The target was a MoaD/ThiS family protein from a Chloroflexota bacterium.

Target sequence: MSVKVKLHPYLRKFAGGESVVEVSGHTVAECLGDLEAKFPGMKQQLLDEQGKLRSFYDICVNLQSSQTDPLSEPVKDGDELLIITVIAGG

Starting binder sequence: NRLREVDFSGLSRSEIERAARELIRVIRAEEKEKEEEEVRRALDRLESALKNGDDSGVIRYYYILYNYLFA

Modelled complex:
């Protein structure tokens, strides 16, 4: 199973400089678990102390944003995740 | 990079819409939506958010498209 995670430029330094990392998982949360296993510290960058995605990040499956909970979104073989910052104030 | 990423902090609705429409114009001028179906669908979602006055949707799909295509 192969899912590509495209990282925002800010996050690439936490992934050895890689812009795209291949991971496995059936949900976004599982994919982030595999990303963390490959690059320890990545979840600390993305998640708050409660395990929720920090409000200034979004994680999109095939360029589609979840309205409710990005981490619970299903993921299929060949999907692409995009991790971005959302700078909107307030 | 010819298109600068917009920081939406403190922007009015009209400023948000203007930035999103400029991104749409560049994407269409460069025909990026014709190269990948996912880009076309994300562009449709951005346009729908504009039509519906959904500022958070506009901001999210602006950053999705900008970061995917131009970052």
């Amino acid at each position: 199973m192969s899912v590509k995670v495209k990282l925002h430029p800010y996050l690439r330094k936490f992934a050895g400089g890689e812009s795209v990392v291949e991971v496995s998982g059936h949900t976004v949360a599982e994919c982030l678990g595999d990303l963390e296993a490959k690059f320890p510290g990545m979840k600390q960058q993305l998640l708050d102390e409660q395990g929720k995605l920090r409000s200034f990040y979004d994680i999109c499956v095939n360029l589609q944003s979840s309205q409710t909970d990005p981490l619970s979104e299903p993921v299929k073989d060949g999907d692409e995740l995009l991790i971005i910052t959302v700078i909107a104030g307030g | 990079n010819r298109l600068r990423e917009v920081d939406f902090s403190g922007l009015s609705r009209s400023e948000i819409e203007r930035a999103a429409r400029e991104l749409i114009r560049v994407i269409r001028a460069e025909e990026k939506e014709k190269e990948e179906e996912e880009v076309r669908r994300a562009l449709d979602r951005l346009e729908s958010a504009l039509k519906n006055g959904d500022d958070s949707g506009v901001i999210r799909y602006y950053y999705i498209l900008y970061n995917y295509l131009f970052a």

Every structure and binding outcome described here was computed, not measured.

## Variant 1

Here is what swapping the binder's isoleucine 59 to lysine, tyrosine 63 to tryptophan and asparagine 67 to lysine did: it sharply lowered predicted affinity. The original third-helix residues had rested on target Ala88, Val86, Ile87 and Ile84. The variant found no reliable placement, perhaps because this greasy stretch suited two new charges poorly.

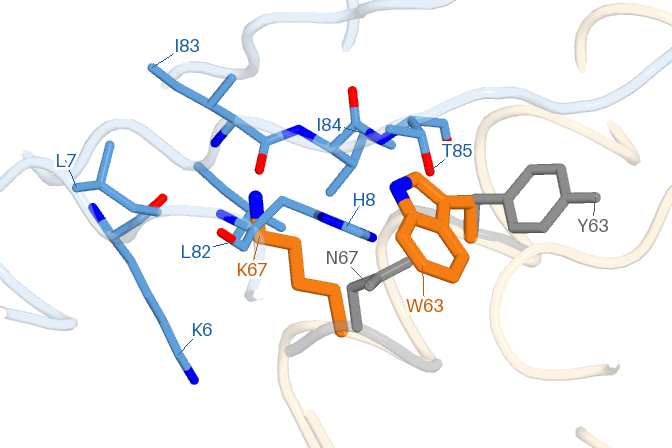
Tyrosine 63 to tryptophan and asparagine 67 to lysine, overlaid on the earlier pose near target Ile84 and Thr85, with old side chains gray, new ones orange and target residues blue. In every panel, a dashed line is a polar contact in that particular model; a bond that most other predictions lack is treated as absent in the text.

## Variant 2

Isoleucine 59 to valine, arginine 60 to leucine and tyrosine 68 to histidine were together predicted to be roughly affinity-neutral. Val59 still met target Ala88, and Leu60 settled against target Ser65 as binder Tyr61 stopped packing there. His68 kept the contact with target Leu63 and the hydrogen bond to target Lys6, which used the binder's backbone and so needed no particular side chain. The starting design remained the running best.

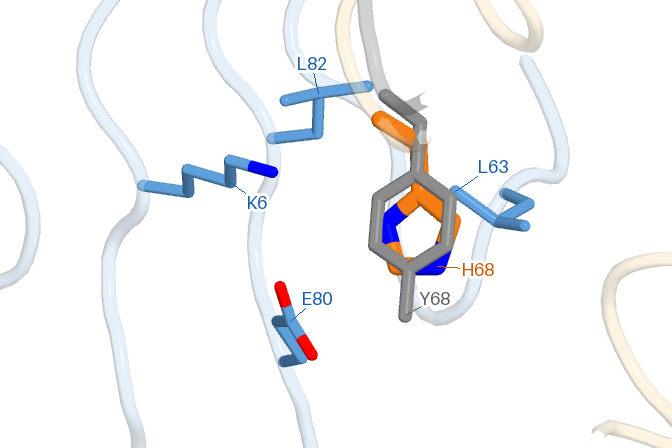
Tyrosine 68 to histidine, beside target Lys6 and Leu63.

## Variant 3

For phenylalanine 8 to leucine, alanine 42 to lysine and tyrosine 63 to phenylalanine, the computed verdict was strongly detrimental. Binder Phe8, in a loop, and Tyr63 had both hydrogen-bonded to the backbone of target Ile87, while Ala42 had grazed target Leu63. No dependable complex emerged to show which change mattered.

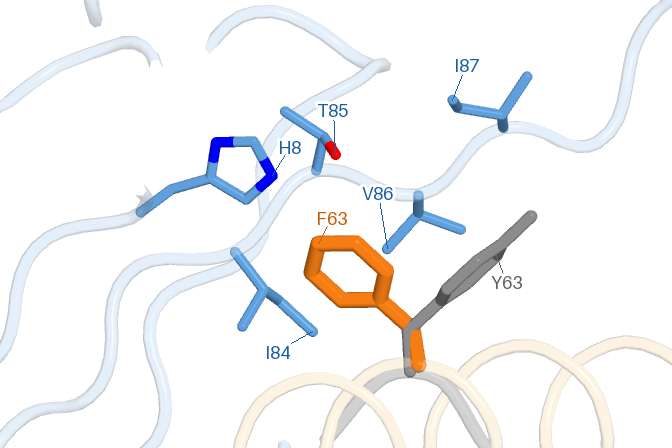
Tyrosine 63 to phenylalanine, overlaid on the earlier pose near target Val86 and Ile87.

## Variant 4

With arginine 60 to tyrosine, tyrosine 61 to valine, tyrosine 63 to isoleucine and isoleucine 64 to tryptophan, predicted binding was far weaker than the running best's. The binder's placement became uncertain. Valine could not reproduce Tyr61's hydrogen bond to the target Ser65 backbone, and tryptophan may have been too bulky for Ile64's seat on target Cys60, Leu63 and Ile84.

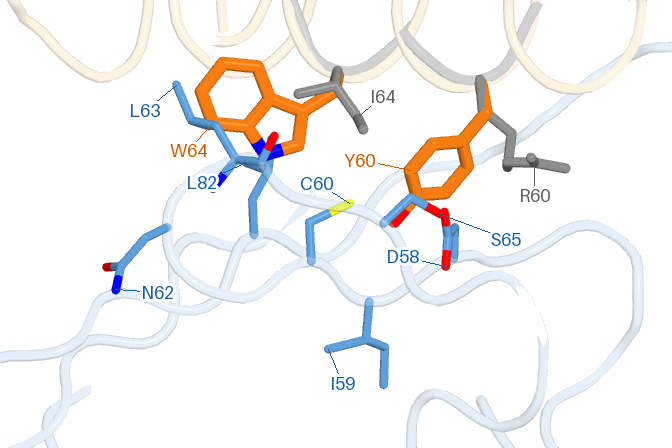
Arginine 60 to tyrosine and isoleucine 64 to tryptophan, overlaid on the earlier pose near target Asp58, Cys60 and Leu63.

## Variant 5

Swapping arginine 45 to phenylalanine, isoleucine 59 to serine, tyrosine 63 to isoleucine and isoleucine 64 to valine cut predicted affinity steeply. No trustworthy arrangement was found. Phenylalanine could not replace the hydrogen bond from Arg45, on the second helix, to target Gln64, and the three smaller side chains probably offered less hydrophobic packing.

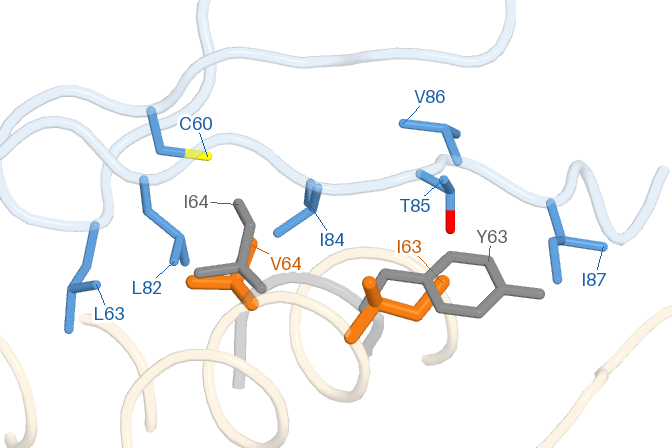
Isoleucine 64 to valine and tyrosine 63 to isoleucine, near target Cys60, Leu63 and Val86.

## Variant 6

Aspartate 7 to glutamate, phenylalanine 8 to valine and glutamate 38 to aspartate were modelled as strongly affinity-reducing. Asp38 kept the contacts with target Asn62 and Leu63, and Glu7 leaned on target Ile87. However, binder positions 8 and 63 both lost their hydrogen bonds to the Ile87 backbone, and binder Tyr61 stopped packing on target Ser65. The phenylalanine may have helped position its loop.

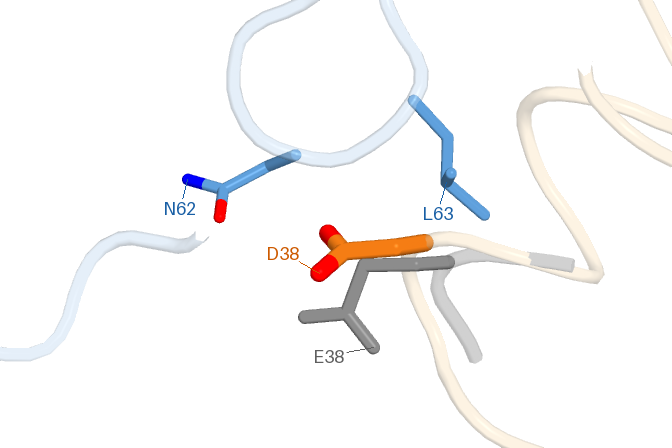
Glutamate 38 to aspartate, beside target Asn62 and Leu63.

## Variant 7

The predicted verdict on glutamate 38 to tyrosine, valine 39 to isoleucine and isoleucine 64 to glutamine was heavily detrimental. All three original residues had touched target Leu63, Val39 only lightly. The variant could not be placed with confidence, plausibly because a polar amide suited Ile64's hydrophobic seat poorly.

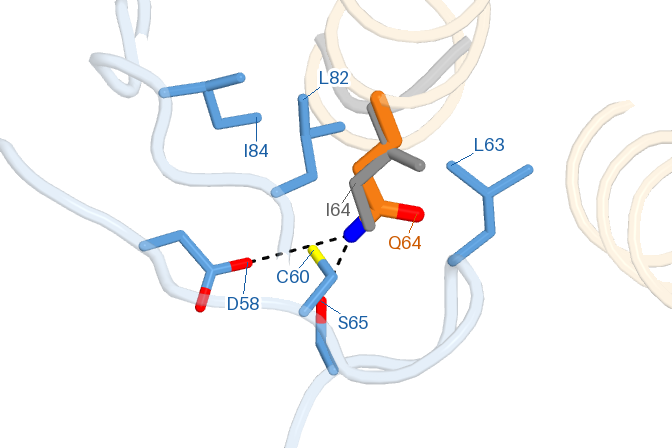
Isoleucine 64 to glutamine, near target Cys60, Leu63 and Ile84.

## Variant 8

With leucine 3 to tyrosine, lysine 32 to tyrosine, arginine 45 to asparagine and tyrosine 63 to phenylalanine, the binder was predicted to bind more weakly than the running best. Neither new tyrosine engaged the target. Asn45 kept the hydrogen bond to target Gln64 but not the packing. Phe63 lay on target Val86 and Ala88 but, lacking a hydroxyl, lost the bond to target Ile87.

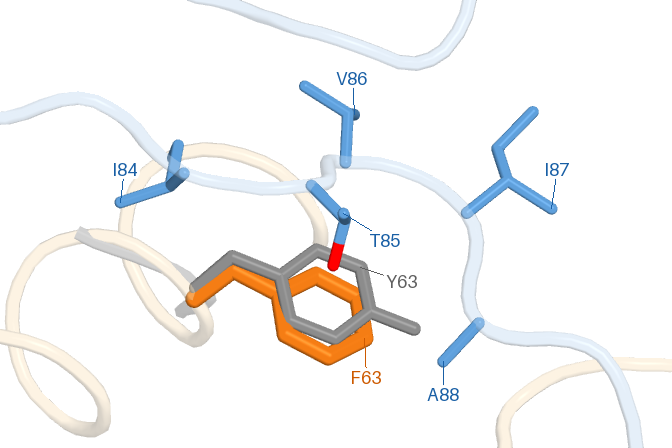
Tyrosine 63 to phenylalanine, beside target Val86, Ile87 and Ala88.

## Variant 9

Swapping serine 9 to arginine, tyrosine 63 to glutamine and tyrosine 68 to alanine raised predicted affinity. Arg9 packed on target Ile87, which serine had only brushed, and binder Arg60 gained contact with target Val86. Ala68 still met target Lys6 and Leu63. Gln63 made only glancing contact, so the tyrosine's hydrogen bond was dispensable in this combination. All three swaps entered the running best.

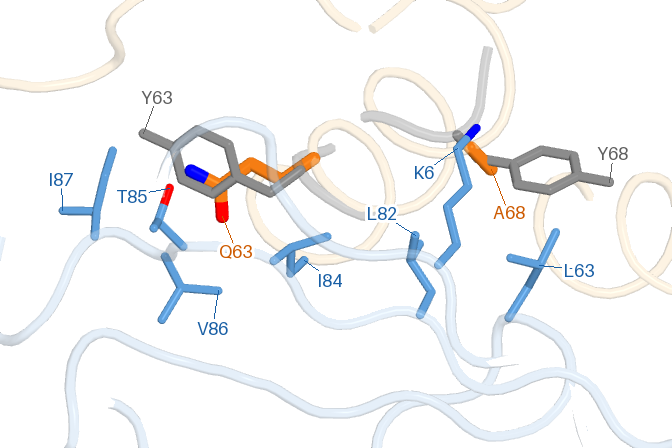
Tyrosine 63 to glutamine and tyrosine 68 to alanine, near target Lys6, Leu63 and Val86.

## Variant 10

Glutamate 38 to asparagine, arginine 45 to glutamate and asparagine 67 to glutamine were computed to be affinity-enhancing. Asn38 stayed on target Asn62 and Leu63, while Glu45 gave up the hydrogen bond to target Gln64. Gln67, one carbon longer than asparagine, kept target Ile84 and reached the target Thr85 backbone with a hydrogen bond, a plausible source of the gain. This became the running best.

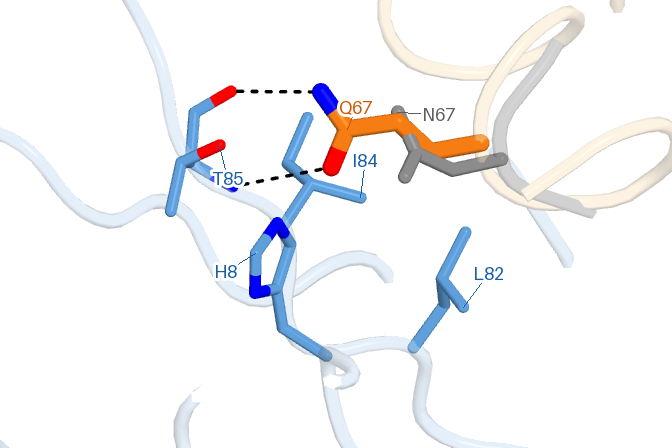
Asparagine 67 to glutamine, beside target Ile84 and Thr85.

## Variant 11

For alanine 29 to glutamate, glutamate 33 to aspartate and glutamine 63 to leucine, the predicted effect was inconsequential. The first two positions made no lasting target contact. Leu63 rested on target Val86, as Gln63 by now did, suggesting that either chemistry could serve. Binder Gln67 added a hydrogen bond to target Thr85, but the running best stood.

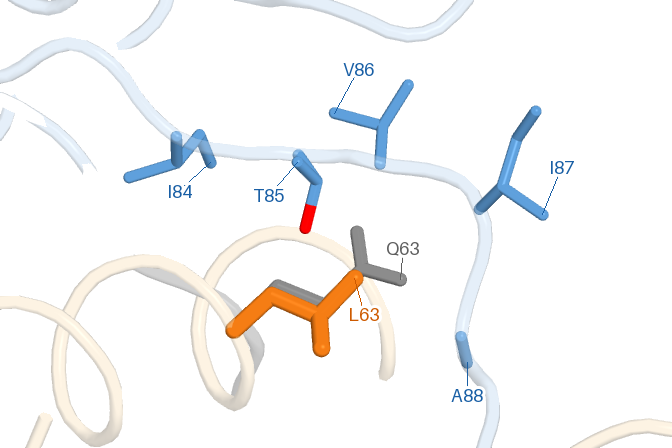
Glutamine 63 to leucine, beside target Val86.

## Variant 12

With glutamate 36 to aspartate, glutamate 45 to glutamine, glycine 57 to arginine and alanine 71 to leucine, modelled binding was stronger than the running best's. Leu71, at the binder's end, covered target His8 and Pro9, which alanine had not engaged. Gln45 restored a hydrogen bond to target Gln64, and binder Tyr61 packed on target Ser65 again. These gains apparently outweighed any repulsion between Asp36 and target Glu80; Arg57 made no steady contact. All four swaps were carried forward.

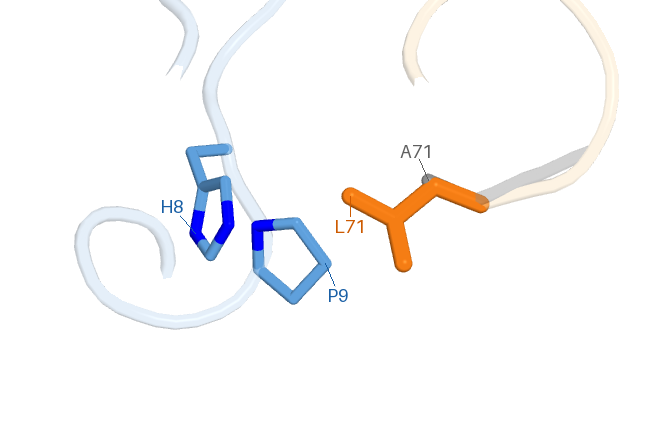
Alanine 71 to leucine, beside target His8 and Pro9.

## Variant 13

Swapping asparagine 38 to glycine, alanine 42 to glutamate, tyrosine 61 to tryptophan and leucine 71 to isoleucine greatly lowered predicted affinity. Ile71 preserved the contacts with target His8 and Pro9. Glu42 packed on target Leu63 and hydrogen-bonded to target Gln64, but binder Gln45 lost its own bond there. Gly38 and Trp61 only skimmed the target's Asn62 to Ser65 loop, and that loosened hold probably mattered most.

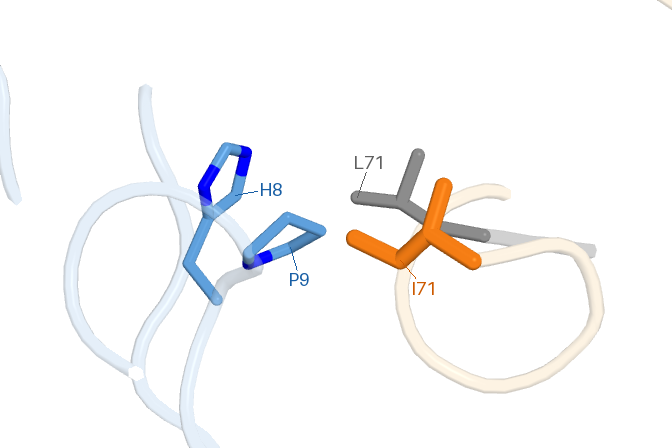
Leucine 71 to isoleucine, beside target His8 and Pro9.

## Variant 14

Arginine 41 to methionine, arginine 60 to phenylalanine, glutamine 63 to glutamate and glutamine 67 to asparagine were predicted to be severely affinity-reducing. Position 41 stayed peripheral. In the running best, Arg60 formed a salt bridge with target Asp58, against which Phe60 could only pack. Glu63 left target Val86, Asn67 lost the bond to the target Thr85 backbone, and binder Tyr61 stopped packing on target Gln64 and Ser65.

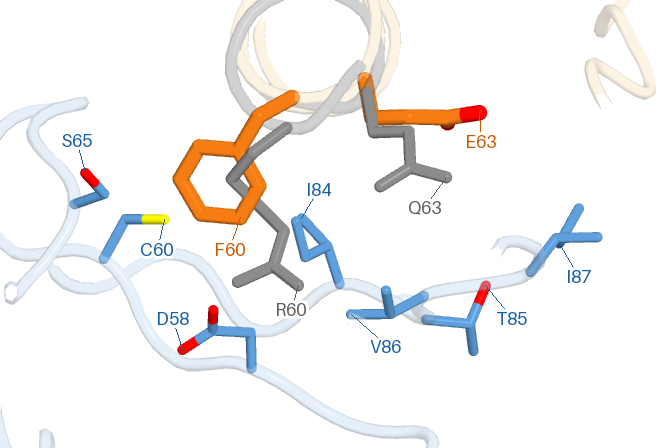
Arginine 60 to phenylalanine and glutamine 63 to glutamate, near target Asp58 and Val86.

## Variant 15

The computed verdict on arginine 57 to lysine, arginine 60 to tyrosine and isoleucine 64 to leucine was detrimental. Lys57 stayed clear of the target. Tyr60 traded the salt bridge for broad packing and hydrogen bonds to target Asp58 and Ser65, and Leu64 shifted from target Ser65 to Ile84. Binder Gln45 and Tyr61 lost their hydrogen bonds to the target loop, so the new contacts may have displaced better ones.

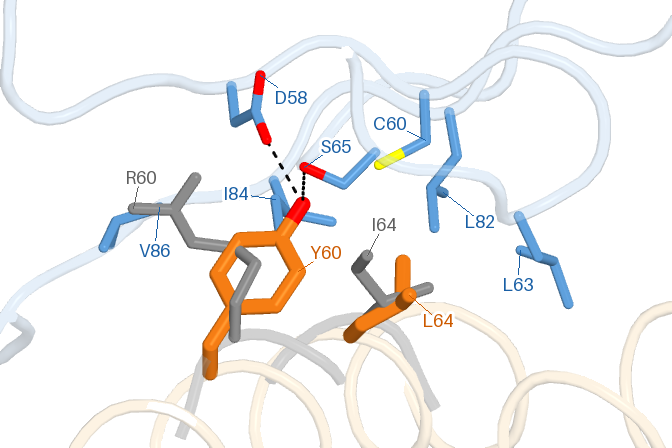
Arginine 60 to tyrosine and isoleucine 64 to leucine, near target Asp58, Cys60 and Ser65.

## Variant 16

With arginine 9 to lysine, serine 56 to proline and arginine 60 to alanine, expected binding was weaker than the running best's. Lys9 slipped off target Ile87, though binder Glu5 moved onto it. Ala60 reached neither target Asp58 nor Val86. Pro56 made no target contact, but proline might have affected the third helix.

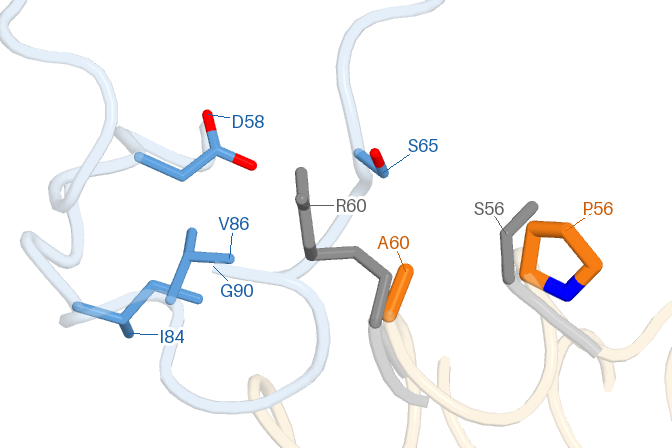
Arginine 60 to alanine and serine 56 to proline, near target Asp58 and Val86.

## What the target wants

The best design was variant 12, which also carried the swaps of variants 9 and 10. It was predicted to bind far better than the start, with a confidently modelled interface.

Final binder sequence: NRLREVDFRGLSRSEIERAARELIRVIRAEEKEKEDENVRRALDQLESALKNGDDSRVIRYYQILYQALFL

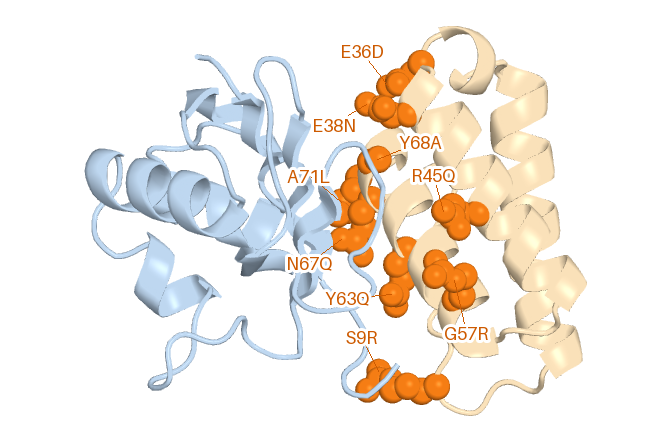
The final complex, with the target pale blue, the binder pale orange and side chains that differ from the start as orange spheres.

Because swaps always came in groups, preferences at single positions were inferred. The predictions favored a third helix with Ile64 on target Cys60 and Leu63, Tyr61 bonded to the target Ser65 backbone, and Gln67 reaching target Thr85. Arg60 supplied a charge partner for target Asp58, although leucine had been tolerated there early on. Binder position 63 accepted glutamine or leucine against target Val86, and alanine sufficed at 68, where the backbone bonded to target Lys6.

Around this core, the predictions favored amides at binder positions 38 and 45 facing target Asn62 to Gln64, Arg9 on target Ile87, and a branched hydrophobic residue at 71 over target His8 and Pro9. They disfavored combinations that replaced binder Phe8, Tyr61 or Ile64, put lysine or glutamate against the target's hydrophobic Ile84 to Ala88 stretch, or gained new contacts while loosening the hold on target Gln64 and Ser65.